The target was the divalent-cation tolerance protein CutA.

Target sequence: MLVCLVTAPHPEDAHRIARALVEERLAACVNVVPGVRSVYRWQGAVEEAGEVLLVVKTTRDRFPALRDRIAALHPYQVPEVVSLPVEDALAAYRVWVEESVAEAEPPREA

Starting antibody Fv, numbered sequentially along each chain: VH: QVQLVQSGAEVKKPGASVKVSCKASGYTDTSSGVHWVRQAPGQGLEWMGYINTKNGETKYNEKFRGKATMTSDTSASTAYMELSSLRSDDTAVYYCARAQYRQGGLAYWGQGTTVTVSS VL: DIVMTQSPSTLSASVGDRVTITCKASQDIDEYLAWYQQKPGKAPKLLISDASILQSGVPSRFSGSGSGTEFTLTISSLQPDDFATYFCQQYYSYPWTFGQGTKLEIK

The predicted pose of the binder on its target:
Amino acid sequence: MLVCLVTAPHPEDAHRIARALVEERLAACVNVVPGVRSVYRWQGAVEEAGEVLLVVKTTRDRFPALRDRIAALHPYQVPEVVSLPVEDALAAYRVWVEESVAEAEPPREA
Amino acid sequence: QVQLVQSGAEVKKPGASVKVSCKASGYTDTSSGVHWVRQAPGQGLEWMGYINTKNGETKYNEKFRGKATMTSDTSASTAYMELSSLRSDDTAVYYCARAQYRQGGLAYWGQGTTVTVSS
Amino acid sequence: DIVMTQSPSTLSASVGDRVTITCKASQDIDEYLAWYQQKPGKAPKLLISDASILQSGVPSRFSGSGSGTEFTLTISSLQPDDFATYFCQQYYSYPWTFGQGTKLEIK
């Protein structure tokens, strides 16, 4: 299980990316956190920007697809996409995350 | 420094179309979106939409859907906006603009292209 | 659409004055608001992003504040170069929208 940190320039792009990741089963959940102040060095100066943080819950198996999909959707040339391993989680939550990003198998109905 | 250079002024008759270009030069890391903003004579600013030049994705203000068509040519670092079925109330200055990397707000603006539609 | 309403529509002031222009959003836009200056025949110039972040090259007499639905642009000591029209603009959600503008005139 991974938690990924992604930043976006404004809420509509953040929500668009978040929705796509959940709908495509690349993430179980994305928290969209406004009001982030980013401080960074850019072209020789320290700059500041208001950004939106996406906290993405997914699995190690899905991360390559998730990363590539964010890069395609993202308005930045080089988006921030960073993963962190989850040391421990509530067992039911971990199962829910795994099930939420699992591709649908052909049903055993009939 | 990013510079956005737009095509020159156009005078058109009603019913015609016009294609405005916006070329980026001297650049570097901006956002992938080119935004278009119009200003009718003596009026305020009105956002028309944007095109993401990385993937060609567009978002239109619904007011201009069907009127404006946004395209880009990544190899020429140029975005285009075509206005169709021109009417006299399409007379305005049309700006292209871009945000700086990670920044909100439109930091770089073209000089504007005046489109005049007169009968 | 989010409606941005500026007040006043016209402001007369003298060099050296402190002036304040307000912008009200029809819904909560957090801090996703920019301020622009425009002189006749010229493109708008970005002054402030994210409600309060002063852009590079903009004089420190300009400042912005606010969040949610109410925002202000303040010029602490008005200079001759500051007579222009000022616009606020939200980028919280599409379509992006501008205020109607505030014309700052010499008294």

Every structure and every effect on binding described here was predicted by computation, not measured.

The first mutant, heavy-chain R102→Y, ranked far worse than the starting design. The arginine, in CDR-H3, had lain against target Y40 and Y76 and formed salt bridges with target E51 and E80. The mutant could not be placed reliably, so the loss of that charge pairing was only a likely explanation.

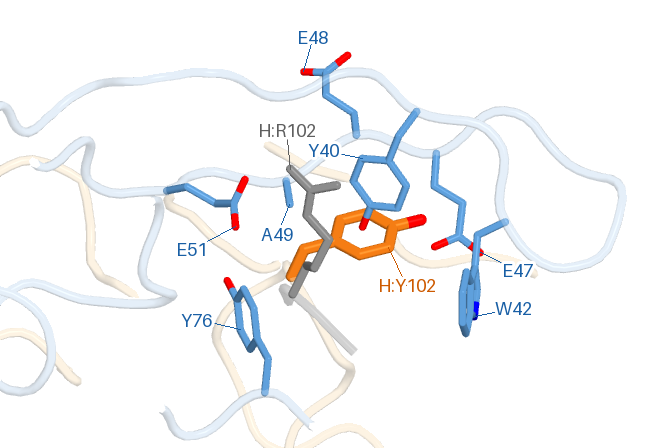
Heavy-chain R102→Y laid onto the earlier pose, with the old side chain gray, the new one orange and target residues, including Y40, E51 and Y76, blue. The close-ups each come from a single predicted structure, whose polar contacts are dashed; only those that persist from model to model count as bonds in the text.

Heavy-chain G33→Y was predicted to boost binding and gave the best design so far. Glycine had made no steady contact from this CDR-H1 position. The tyrosine rested on target P75 and hydrogen-bonded to target R16 and the L73 backbone. A ring with a polar tip apparently suited this spot, even though heavy-chain E57 lost its salt bridge to target R16.

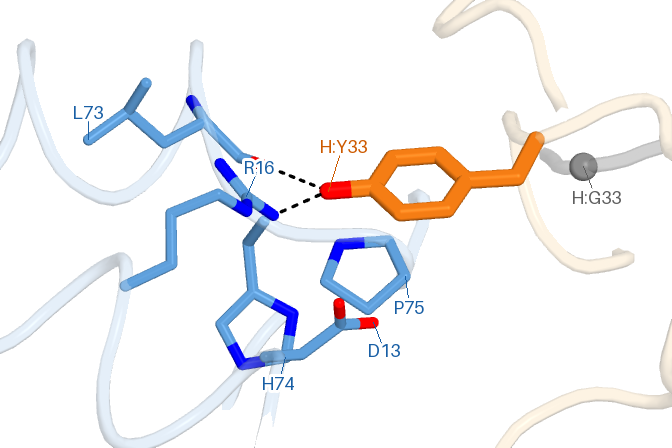
Heavy-chain G33→Y beside target R16, L73 and P75.

Heavy-chain Y33→H with Y101→N ranked about the same and was not kept. Histidine still touched target P75 but lacked the tyrosine's hydrogen bonds, while asparagine only grazed target W42 and Y76, where the CDR-H3 ring had packed. Some new packing appeared on target E12 and E51, but the contacts did not clearly explain why the losses were tolerated.

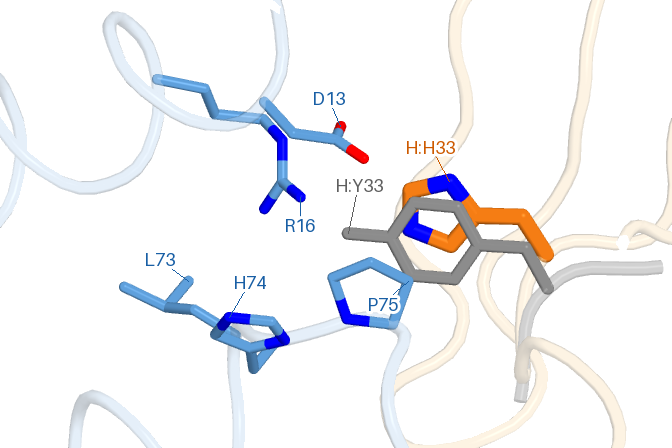
Heavy-chain Y33→H near target R16, L73 and P75.

Light-chain D30→E and I53→F together were predicted to be harmless but no improvement, and were set aside. Either acid at position 30 merely brushed target P34. Phenylalanine in CDR-L2 kept the isoleucine's contacts with target R37 and E48, though not A49, and the salt bridge to R37 passed from light-chain E31 to D50.

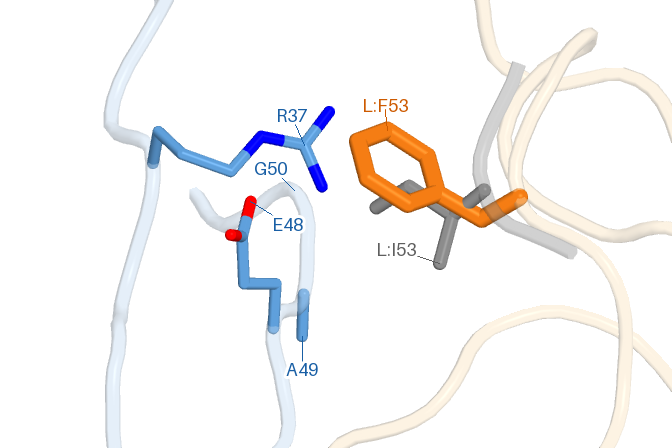
Light-chain I53→F with target R37, E48 and A49.

The calculation strongly disfavored heavy-chain R102→W combined with light-chain Y32→E. These mutations removed the positive partner of target E51 and E80 and replaced a ring on target H10 and P11 with an acid. Either could have hurt on this acidic surface, but no dependable pose emerged.

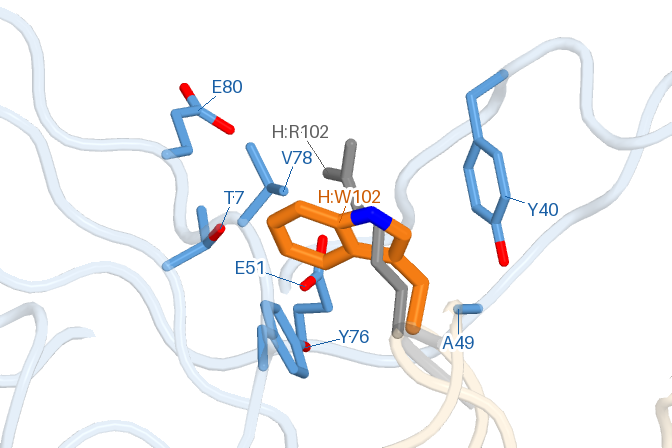
Heavy-chain R102→W overlaid on the earlier pose, among target Y40, E51, Y76 and E80.

Heavy-chain D29→W with light-chain Y94→Q ranked lower. Tryptophan extended the aspartate's contact with target W42 to Q77 and V78. In CDR-L3, glutamine held on to target E12 but lost the tyrosine's packing on H10 and hydrogen bond to D13. Those losses may have outweighed the added surface, although neither mutation was tested alone.

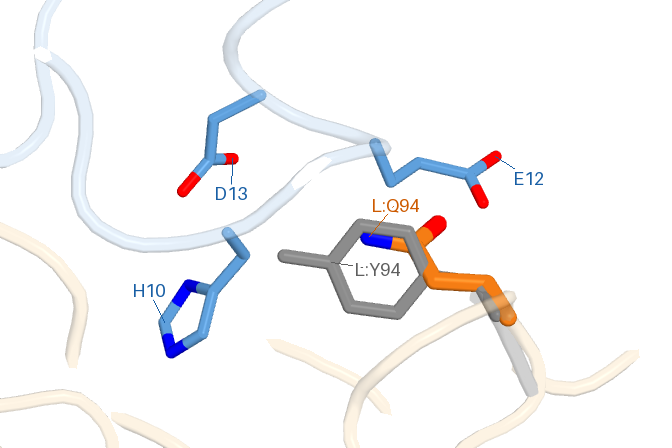
Light-chain Y94→Q beside target H10, E12 and D13.

Pairing heavy-chain T30→H with R102→Y was predicted to diminish binding. Position 30 made only glancing contact before and after. This time tyrosine 102 could be placed, and it lay against target Y40 and E51 without the salt bridges to E51 and E80, suggesting that packing could not substitute for charge.

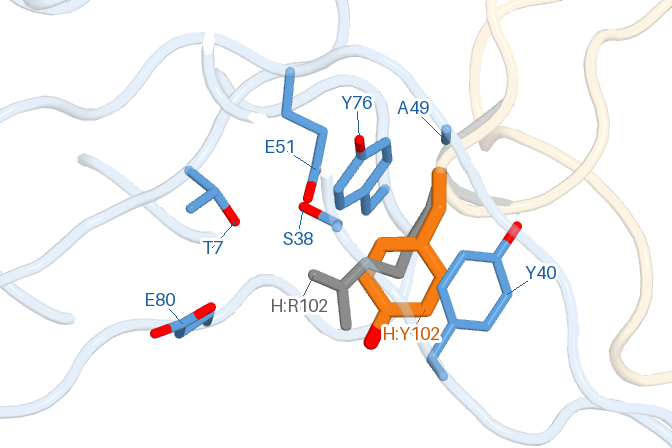
Heavy-chain R102→Y among target Y40, E51, Y76 and E80.

Heavy-chain E57→D left the ranking essentially unchanged and was not adopted. This CDR-H2 glutamate now only skimmed target R16, R69 and L73, and the shorter aspartate skimmed L73 alone. There was probably little to lose.

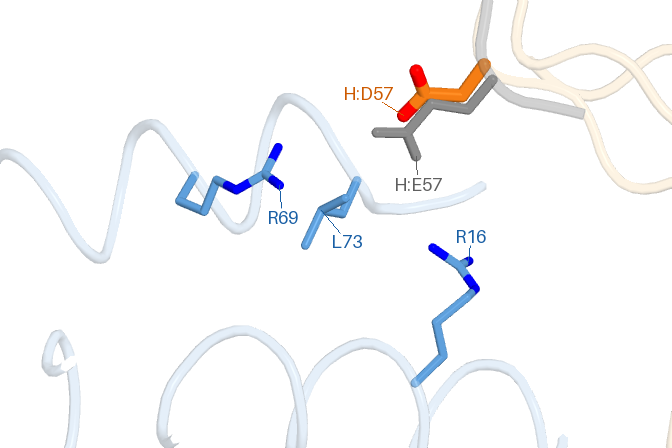
Heavy-chain E57→D near target R16, R69 and L73.

Heavy-chain Y101→M was predicted to be harmful. Tyrosine had packed against target W42 and Y76 and hydrogen-bonded to the V78 backbone, whereas methionine retained only Y76. Lost contact was a plausible cause but an incomplete one, since asparagine had been tolerated here alongside heavy-chain Y33→H.

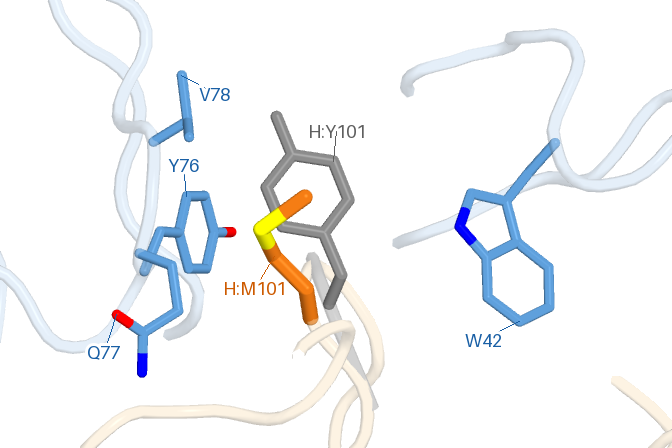
Heavy-chain Y101→M with target W42, Y76 and V78.

Heavy-chain R102→I plus Q103→W ranked far lower. Besides removing the arginine's charge, this replaced a glutamine that had hydrogen-bonded to target Y40, E47 and the E48 backbone. Two hydrophobic side chains presumably matched those polar partners poorly, though the predicted pose was too uncertain to show it.

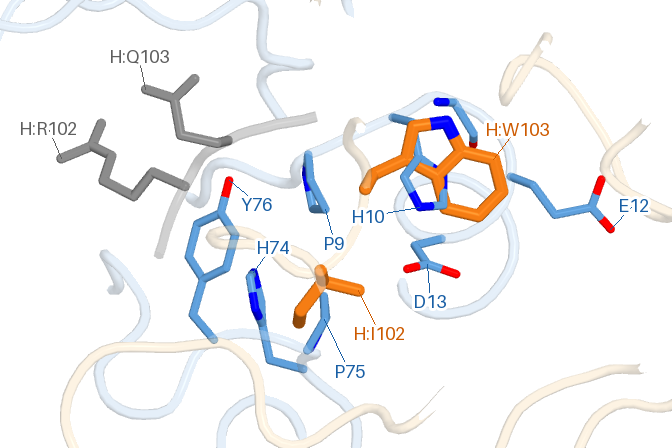
Heavy-chain R102→I and Q103→W superimposed on the earlier pose, with target residues including P9, H10, P75 and Y76.

Light-chain Y32→W with D50→I was favored by the calculation, and both joined heavy-chain Y33 in the best design so far. The larger CDR-L1 ring kept target H10 and P11 and also reached G50, E51 and V52. Isoleucine in CDR-L2 traded a hydrogen bond to the target G50 backbone for packing on G50 and R37. Broader packing and one less acid near the target's glutamates may both have helped, but their shares could not be separated.

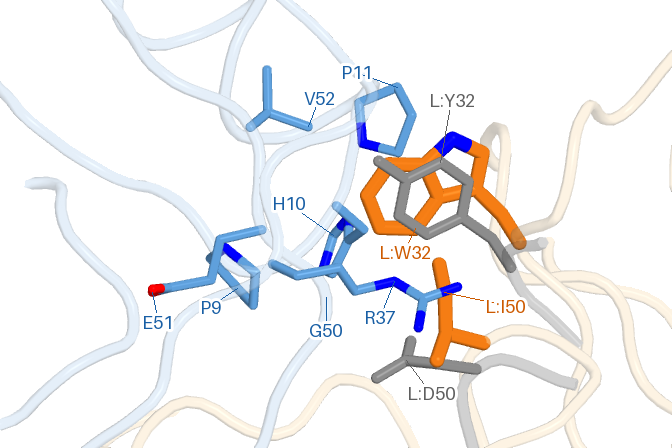
Light-chain Y32→W and D50→I with target H10, P11, R37, G50, E51 and V52.

Heavy-chain Y101→F with light-chain Y91→G ranked worse than that design. Phenylalanine sat against target Y40 and W42 but lost the contact with Y76 and, lacking a hydroxyl, the hydrogen bond to the V78 backbone. Glycine in CDR-L3 exchanged ring packing on target H10 for a backbone hydrogen bond. Either mutation could have been responsible.

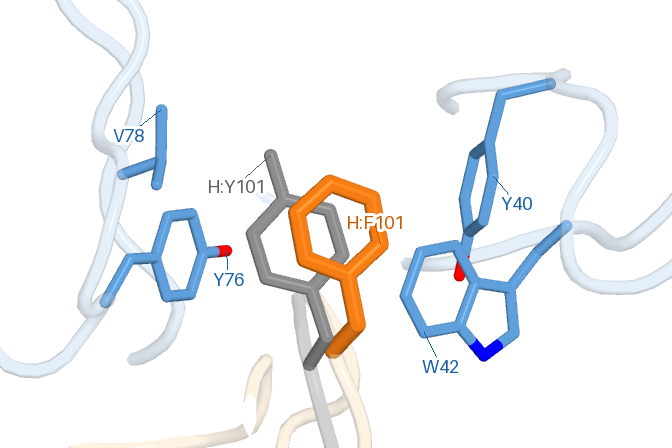
Heavy-chain Y101→F among target Y40, W42, Y76 and V78.

Heavy-chain S31→R and Q100→Y were together predicted to be helpful, and both were carried forward. In CDR-H1, arginine gave up the serine's hydrogen bond to the target P75 backbone and lay against P9 and Y76, apparently using its length more than its charge. In CDR-H3, tyrosine preserved the glutamine's hydrogen bond to target E47 while adding packing on W42 and E47. The pair probably gained by covering more surface.

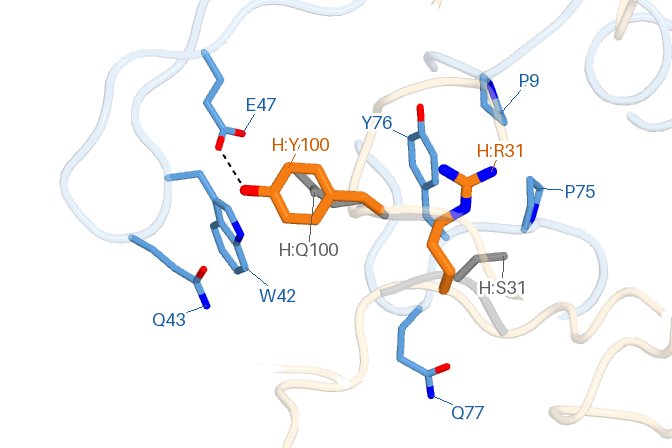
Heavy-chain S31→R and Q100→Y with target P9, W42, E47 and Y76.

Heavy-chain D29→F with Y101→F ranked far lower than the best design so far. Position 29 went from grazing target Q77 to having no steady contact, and phenylalanine 101 met target Y40 and W42 just as tyrosine had. Heavy-chain T30 lost its contact with target W42, but these modest changes did not explain so large a drop.

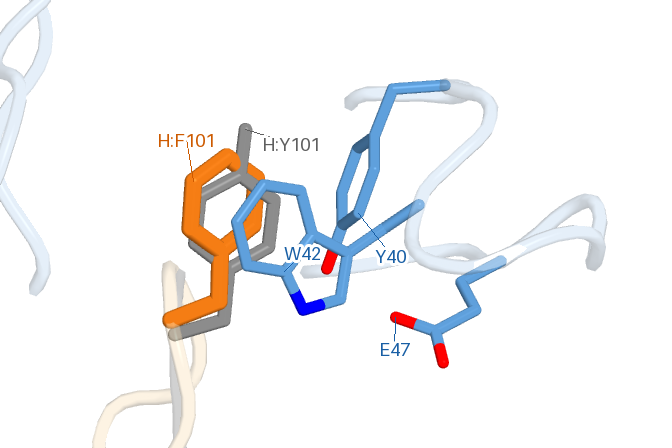
Heavy-chain Y101→F beside target Y40, W42 and E47.

Heavy-chain R31→K with light-chain Y94→Q was predicted to diminish binding sharply. Lysine preserved the packing on target P9 and Y76, although neighboring heavy-chain T30 lost its hold on target W42 and Q77. Glutamine engaged only target E12, where tyrosine had packed against and hydrogen-bonded to H10, E12 and D13. That narrower reach was a plausible cause, without clearing the lysine.

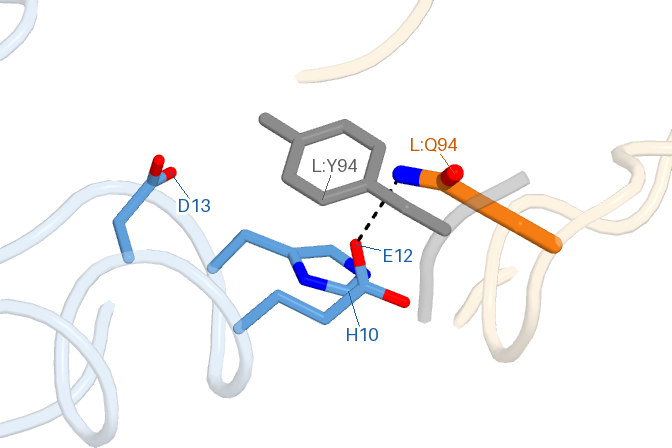
Light-chain Y94→Q near target H10, E12 and D13.

Heavy-chain Y100→M with light-chain Y94→K was strongly disfavored by the calculation. Methionine kept target W42 but lost E47. Lysine formed a salt bridge with target E12 while giving up H10 and D13. The new charge pair apparently could not make up for two rings that each supplied packing and hydrogen bonds.

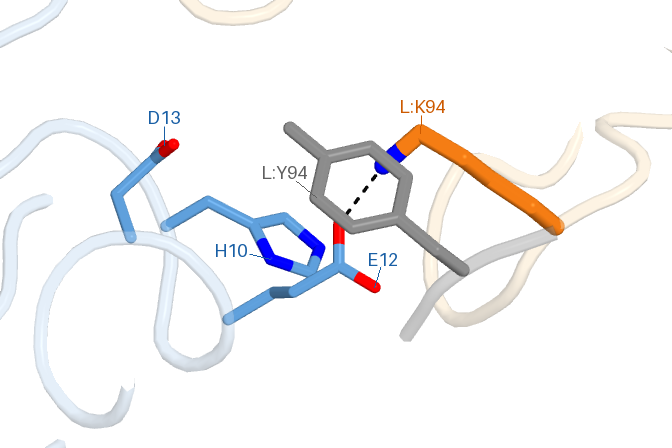
Light-chain Y94→K with target H10, E12 and D13.

The best design overall carried heavy-chain S31→R, G33→Y and Q100→Y, with light-chain Y32→W and D50→I. It ranked far better than the start, and its interface was predicted with confidence.

Final sequence: VH: QVQLVQSGAEVKKPGASVKVSCKASGYTDTRSYVHWVRQAPGQGLEWMGYINTKNGETKYNEKFRGKATMTSDTSASTAYMELSSLRSDDTAVYYCARAYYRQGGLAYWGQGTTVTVSS VL: DIVMTQSPSTLSASVGDRVTITCKASQDIDEWLAWYQQKPGKAPKLLISIASILQSGVPSRFSGSGSGTEFTLTISSLQPDDFATYFCQQYYSYPWTFGQGTKLEIK

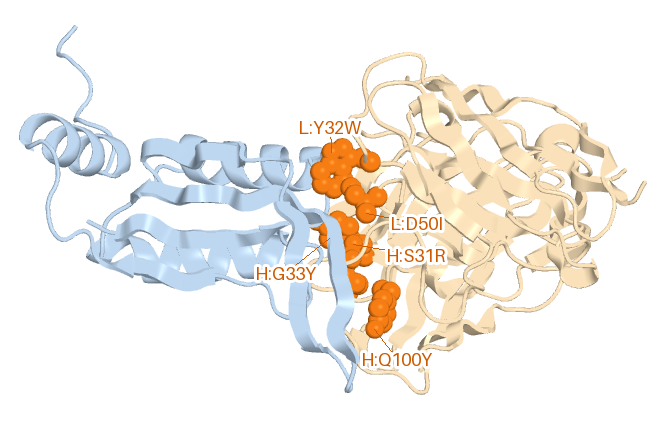
The final complex, with the target pale blue, the binder pale orange and the side chains that differ from the start as orange spheres.

Taken together, the predictions favored arginine at heavy-chain 102, where it could pack against target Y40 and Y76 and pair with E51 and E80. Around it they favored tyrosines that both packed and hydrogen-bonded: heavy-chain 33 at target R16, L73 and P75, heavy-chain 100 at target W42 and E47, and light-chain 94 at target H10, E12 and D13. Tyrosine also remained the preferred choice at heavy-chain 101, beside target Y40 and W42. Tryptophan at light-chain 32, isoleucine at light-chain 50 and the long arginine at heavy-chain 31 added packing, although support for these, as for heavy-chain 100 and light-chain 94, came only from paired mutations.

The predictions argued against uncharged aromatic or aliphatic residues at heavy-chain 102, methionine at heavy-chain 101, and combinations that put phenylalanine there or stripped the rings from light-chain 32, 91 or 94 around target H10. Conservative mutations at heavy-chain 57 and light-chain 30 and 53 made little predicted difference.